Nanobody swaps against a Cyprinidae cystatin domain-containing protein

Target, a cystatin domain-containing protein from Cyprinidae: MSHWSPVKPVTSKVENICSEMKPQVQEKANAQFDVYVPIDFISTNEHGVNYTYVVKVDVGGDKCVHAKIFEAGGGKLILQDILYPKTTNENLVPF

Starting nanobody, numbered sequentially: EVQLVESGGGLVQTGDSLRLSCAASGSISSLGNSAWFRQAPGKQRELVARVFEDGSTSYADFAKVRFTISRDTAKQTVYLQMSSLRPEDTAVYYCAVYFSGRFYWGQGTQVTVSS

The predicted pose of the binder on its target:
Amino acid sequence: MSHWSPVKPVTSKVENICSEMKPQVQEKANAQFDVYVPIDFISTNEHGVNYTYVVKVDVGGDKCVHAKIFEAGGGKLILQDILYPKTTNENLVPF
Amino acid sequence: EVQLVESGGGLVQTGDSLRLSCAASGSISSLGNSAWFRQAPGKQRELVARVFEDGSTSYADFAKVRFTISRDTAKQTVYLQMSSLRPEDTAVYYCAVYFSGRFYWGQGTQVTVSS
Repeated sequence: MSHWSPVKPVTSKVENICSEMKPQVQEKANAQFDVYVPIDFISTNEHGVNYTYVVKVDVGGDKCVHAKIFEAGGGKLILQDILYPKTTNENLVPF
Repeated sequence: EVQLVESGGGLVQTGDSLRLSCAASGSISSLGNSAWFRQAPGKQRELVARVFEDGSTSYADFAKVRFTISRDTAKQTVYLQMSSLRPEDTAVYYCAVYFSGRFYWGQGTQVTVSS
């Protein structure tokens, strides 16, 4: 059973992680995002390694992406899935 | 309740500097995750700069050299120092502060840069 953090505002690290994944997020969404602003996130991990983030990203037009990103202990990033479109008011939940 | 009031905008000439201020009041005890955005006529609102909880900063490419975000937590105020202003910097500038799952926004302050 995974224990997810409370919702927190993005840190500079999470912003960088989410921005690095932007091409993959756009591919999965079948969209181009001129506005792409990570807002907040939830996360879980396995004994302090292998983090998974779900990040809320404002993409303009009152729309958001929820992006699920895996970070391995060595720093490799994998976009696992997205939810799109979401509204600004929809809170992050694990998926 | 969170209230944000921007000030410091105005009409300036190309090459001038301006400092925008954003005073926070209400239930916010700190300016943890704060940002400046701008919206030019006919364009979407865009991020200019943000400061994170740990004091680190992030800038849009157009702002990296010319603009500096800072905050004074004692005064509950966020600043945007803008230098070497250009006509394309003309926009309404909004401050924003993250609280409880969303950004809260000020009313904006107009910056107009003449050639």

All structures and binding outcomes here are computed, not measured.

1. The first round is N33L in CDR1, where the asparagine rests against target P9 and hydrogen-bonds to the V10 backbone. Predicted affinity rises relative to the start, making this the current lead. Leucine keeps only the P9 contact, so a nonpolar partner for the proline ring may outweigh the lost bond.

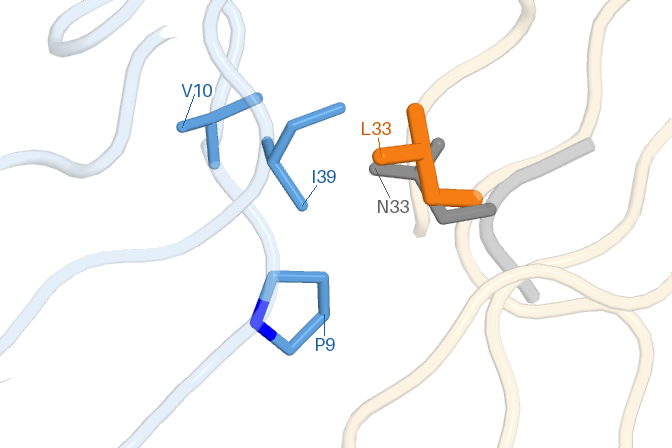
N33L near target P9, V10 and I39, with the old side chain gray, the new one orange and target residues blue. Each close-up shows one of several predicted models, with close polar atoms joined by dashes; the text goes by what most predictions agree on, which may be fewer bonds.

2. F103L replaces a CDR3 phenylalanine lying against target I39. The variant's modelled binding outperforms the current lead, and the swap is kept. Leucine only grazes I39, so the contacts don't explain the gain.

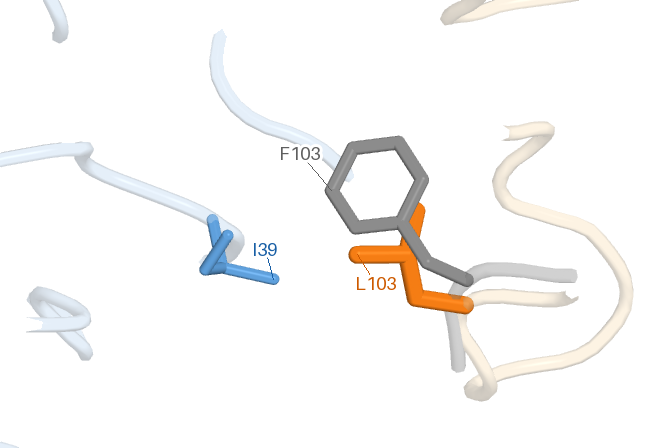
F103L beside target I39.

3. F99Y adds a hydroxyl to a CDR3 ring with no steady target contact. In predicted binding it is neither a gain nor a loss, and the lead stands. Tyrosine finds no partner either, which probably explains the indifference.

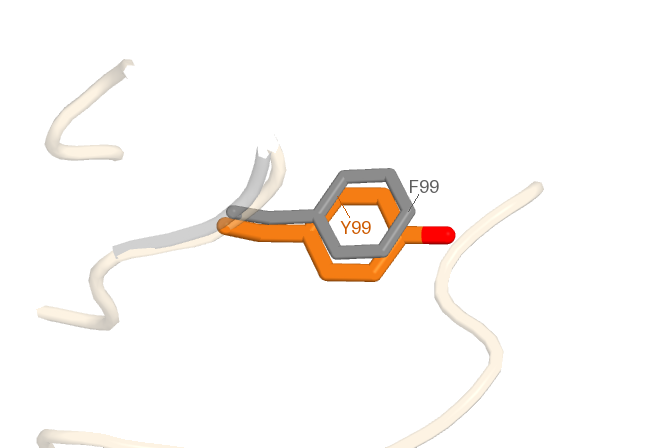
F99Y, with no target residue close enough to draw.

4. E53W puts tryptophan in place of a CDR2 glutamate that leans on target P9. Relative to the current lead, it is expected to bind far worse and is dropped. Tryptophan makes no lasting contact, and its bulk may be hard to accommodate in this version of the interface.

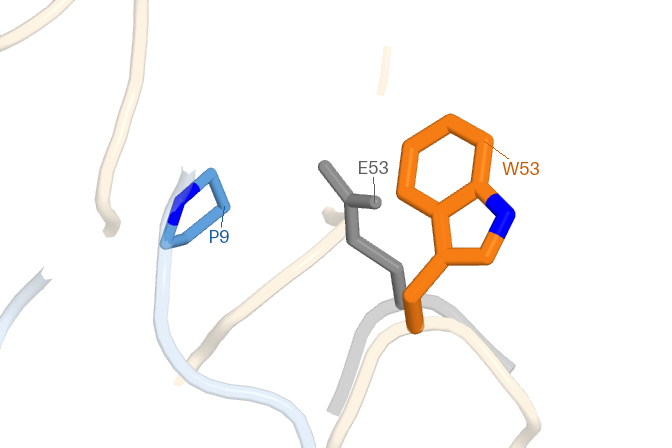
E53W near target P9.

5. G32Y changes a CDR1 glycine that has no regular target partner. Computed affinity falls, so glycine stays. Tyrosine merely brushes target P9, perhaps too little to repay the loss of glycine's backbone freedom.

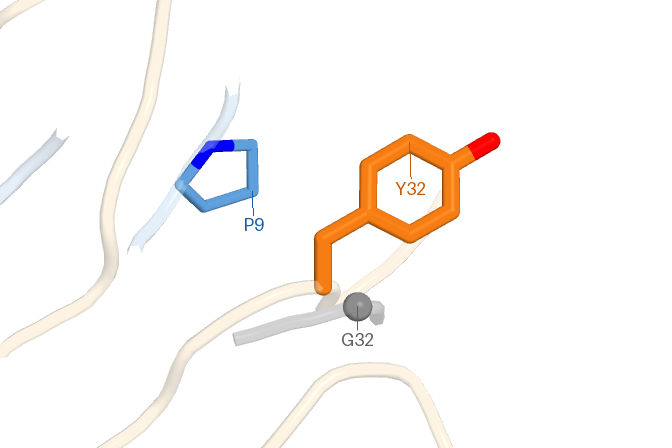
G32Y near target P9.

6. R50F/Y98F/L103E spans CDR2 and CDR3. Binder R50 forms a salt bridge with target E15 and a hydrogen bond to the P38 backbone. Binder Y98 contacts target P9, I39 and D40, hydrogen-bonding to the last, while binder L103 grazes I39. Predicted binding badly underperforms the current lead, which stands. No reliable pose emerges. Losing the polar bonds could be responsible, but no single swap can be blamed.

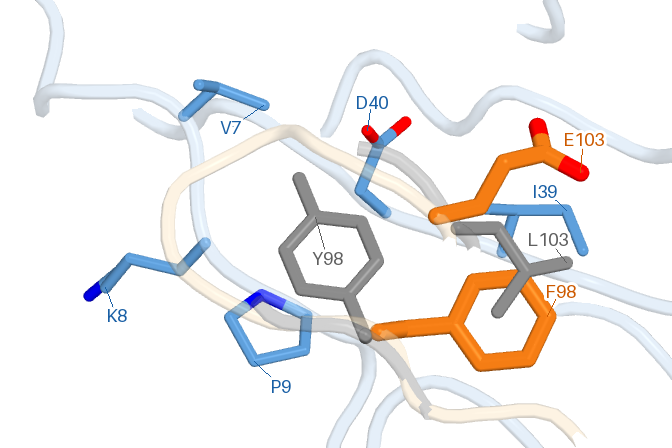
Y98F and L103E laid onto the earlier pose, with target V7, K8, P9, I39 and D40.

7. S56D alters a CDR2 serine that just reaches target S12. In modelled binding it is no better or worse, and it is not kept. Aspartate hydrogen-bonds to S12, a gain that may be cancelled by the cost of pulling water off its charge.

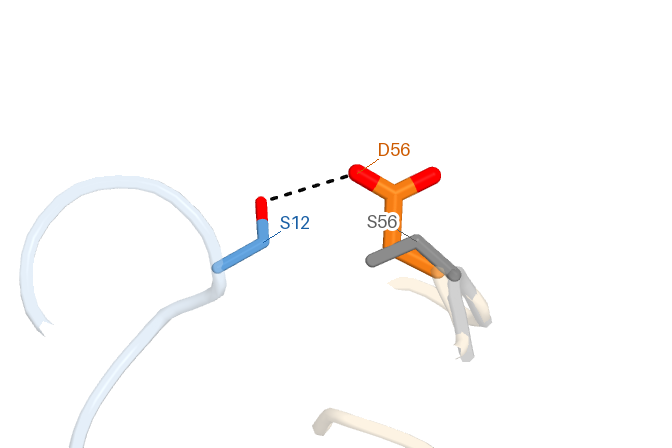
S56D beside target S12.

8. S58Y/Y98K/G101V replaces a CDR2 serine hydrogen-bonded to target E15, the CDR3 tyrosine on target P9, I39 and D40, and a CDR3 glycine skimming D40. The variant is predicted to bind far worse and is set aside. The pose shifts, with Y58 leaving the target and K98 losing P9. The lysine gains a salt bridge to D40 and the valine a backbone hydrogen bond with target K56, but these apparently cannot make up the losses.

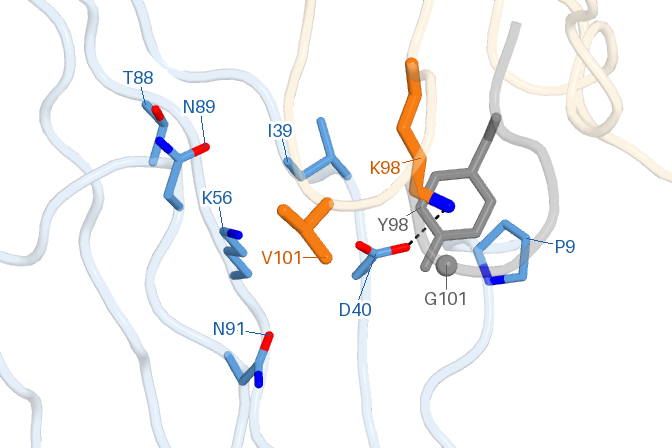
Y98K and G101V with target residues including P9, I39, D40 and K56.

9. E53D shortens the CDR2 glutamate resting on target P9. Predicted affinity stays level, and the lead is unchanged. Aspartate keeps the charge but hardly reaches P9, suggesting that close packing here matters little.

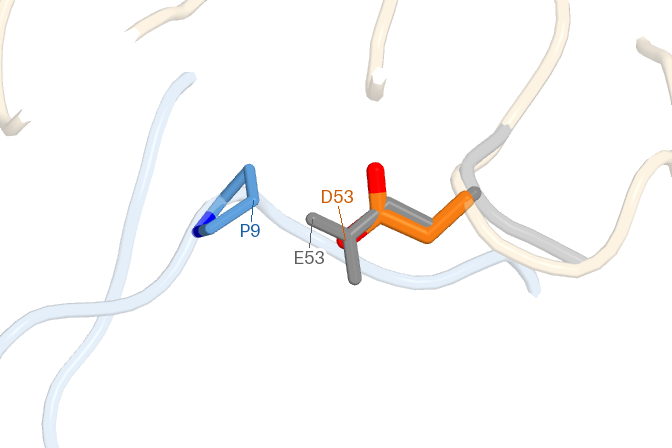
E53D near target P9.

10. L33I exchanges the CDR1 leucine on target P9 for its isomer. Modelled binding underperforms the current lead by a wide margin, so leucine stays. Isoleucine touches both P9 and V10, so lost contact is not the explanation. Its branch next to the backbone may strain the loop.

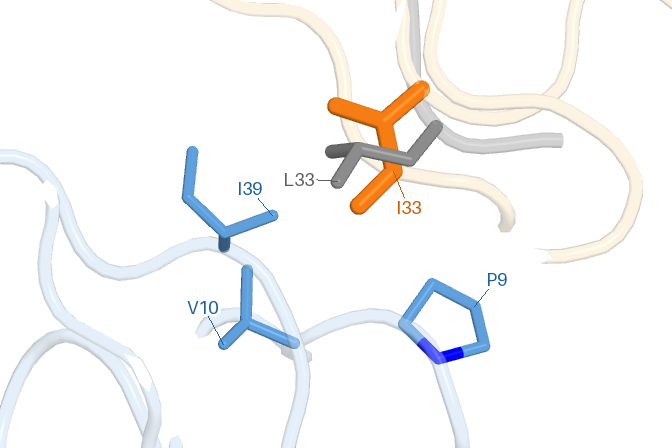
L33I with target P9, V10 and I39.

11. L33N/R50W/S58R reverts the CDR1 leucine on target P9 and changes two CDR2 partners of target E15, the salt-bridging arginine and the hydrogen-bonding serine. In predicted binding this is an improvement, and it becomes the current lead. Binder R58 takes over the salt bridge, W50 hydrogen-bonds to E15 while lying against it and target V37, and N33 regains the target V10 backbone. The pose shifts, letting framework Q44 bond to target K22 and the F33 backbone. Adding a broad ring while keeping E15 paired plausibly helps, though the credit belongs to the set.

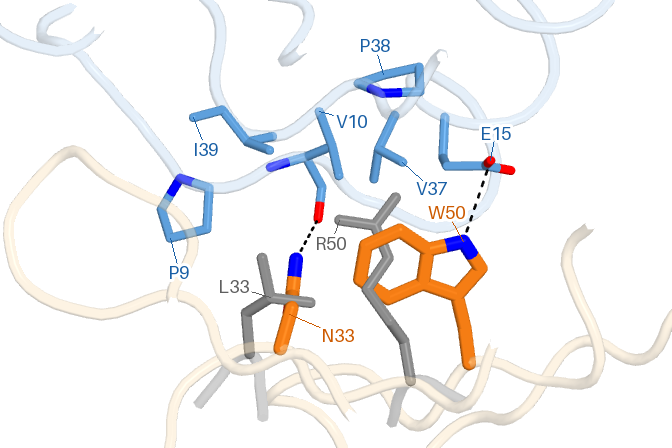
R50W and L33N with target P9, V10, E15, V37, P38 and I39.

12. E53W returns on the new lead, where the CDR2 glutamate still meets target P9. It is expected to bind about the same and is not adopted. Tryptophan again has no steady partner, so its penalty in round 4 seems to depend on the surrounding residues or pose.

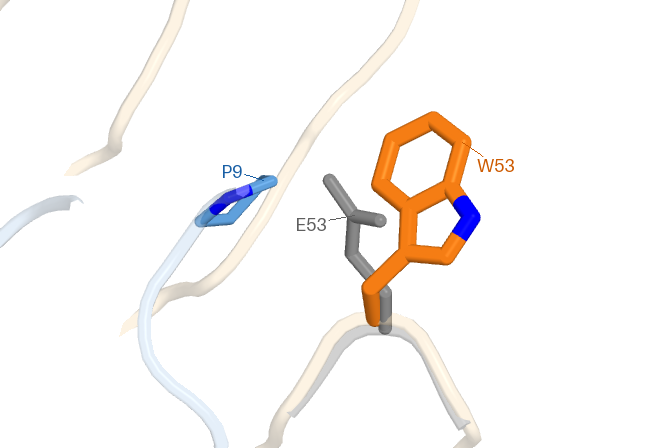
E53W and target P9.

13. F99Y/S100P/G101W rewrites a CDR3 stretch in which only the glycine holds the target, through a backbone hydrogen bond with K56. Computed affinity falls sharply, and the lead stands. The variant cannot be placed with confidence. Adding a rigid proline and replacing a flexible glycine may together distort the loop.

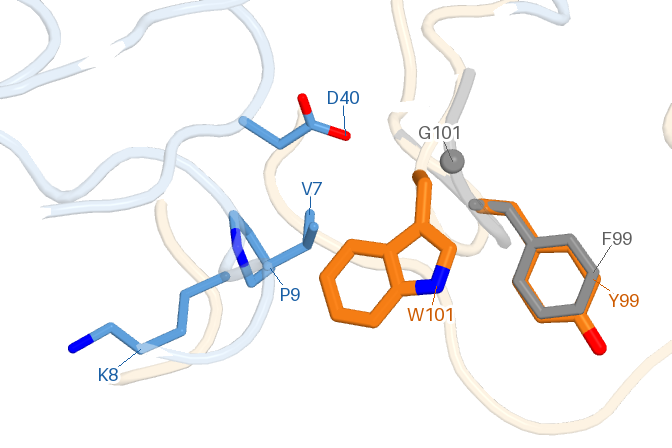
G101W and F99Y laid onto the earlier pose, with target V7, K8, P9 and D40.

14. F52S removes a CDR2 ring that covers target T11, S12 and E15. Predicted binding falls far short of the current lead, so phenylalanine stays. Serine holds no contact and the nanobody takes a different pose, suggesting that the ring anchors it at the start of the target's helix.

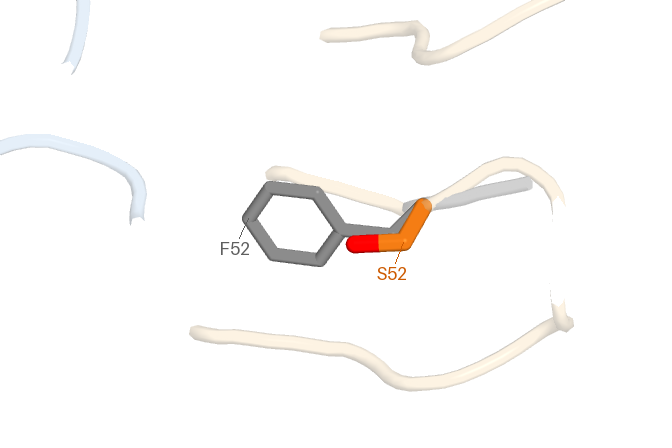
F52S, with the old binder laid onto the new pose and no target residue close enough to draw.

15. G101W alone replaces the CDR3 glycine bonded to target K56. In modelled binding it is a large step backward and is discarded. Tryptophan settles against target V7 instead and the pose shifts, separating binder R45, R102 and W105 from target V35, T88 and D58, respectively. The lead's pose probably has no room for a large side chain here.

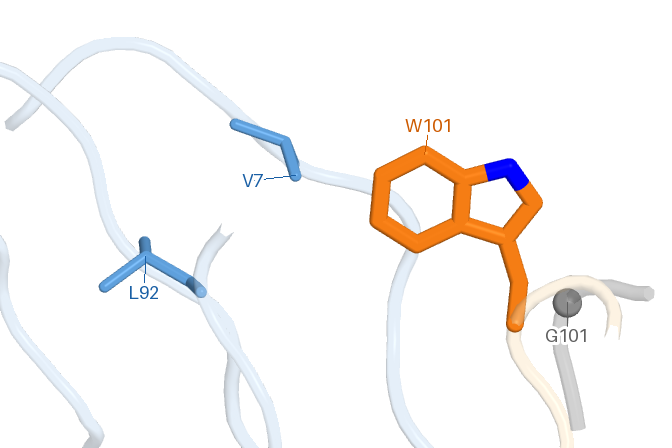
G101W with target V7 and L92, the old binder laid onto the new pose.

16. Y98W enlarges the CDR3 ring that sits on target P9, I39 and D40 and hydrogen-bonds to D40. It is predicted to bind far worse, so tyrosine stays. Tryptophan retains only I39, and binder R45, G101 and R102 lose contacts too. Tyrosine's shape and hydroxyl seem suited to bridging the nonpolar patch and the neighboring acid.

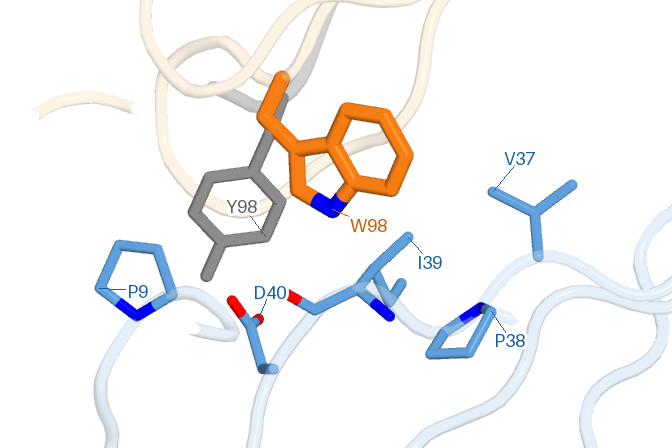
Y98W with target P9, V37, P38, I39 and D40.

17. W50F shrinks the CDR2 ring that lies against target E15 and V37 and hydrogen-bonds to E15. Predicted affinity falls steeply, and the swap is dropped. There is no dependable pose to inspect. Unlike arginine and tryptophan, phenylalanine has no side-chain hydrogen-bond donor for E15, which may be the problem.

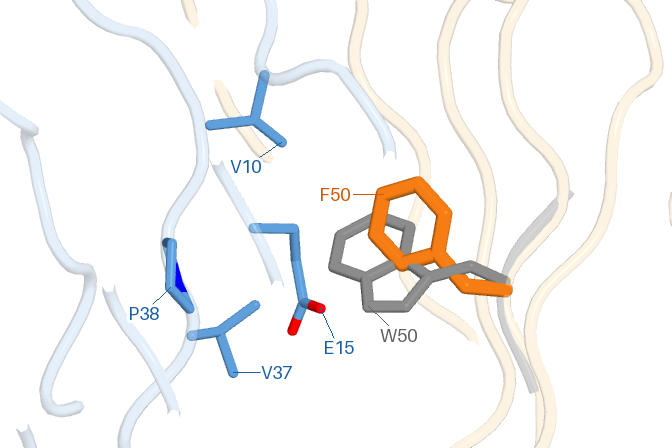
W50F laid onto the earlier pose, with target V10, E15, V37 and P38.

The best design overall comes from round 11. It differs from the start by R50W/S58R/F103L and is predicted to bind far better, with a confidently modelled interface.

Final nanobody: EVQLVESGGGLVQTGDSLRLSCAASGSISSLGNSAWFRQAPGKQRELVAWVFEDGSTRYADFAKVRFTISRDTAKQTVYLQMSSLRPEDTAVYYCAVYFSGRLYWGQGTQVTVSS

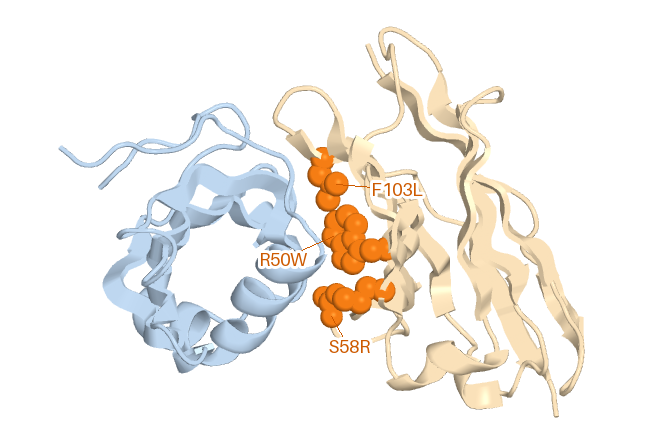
The final complex, with the target pale blue, the binder pale orange and side chains that differ from the start as orange spheres.

For this target, the predictions favor surrounding its E15 with hydrogen-bond donors and aromatic rings from CDR2: R58 for the salt bridge, W50 for a hydrogen bond plus packing against target V37, and F52 over target T11 and S12. In CDR3, they favor tyrosine at 98 to span target P9, I39 and D40, glycine at 101 beside target K56, and leucine over phenylalanine at 103. Framework F37, Q44, R45 and W105 extend the modelled interface around target D34, V35 and V37, though none was varied.

Binder position 33 accepts asparagine or leucine, and the mild swaps E53D, S56D and F99Y look neutral. The predictions argue against isoleucine at 33, phenylalanine at 50, serine at 52, tryptophan at 98, and large rings in place of the glycines at 32 and 101. Tryptophan at 53 is neutral at best, and its cost depends on the rest of the design.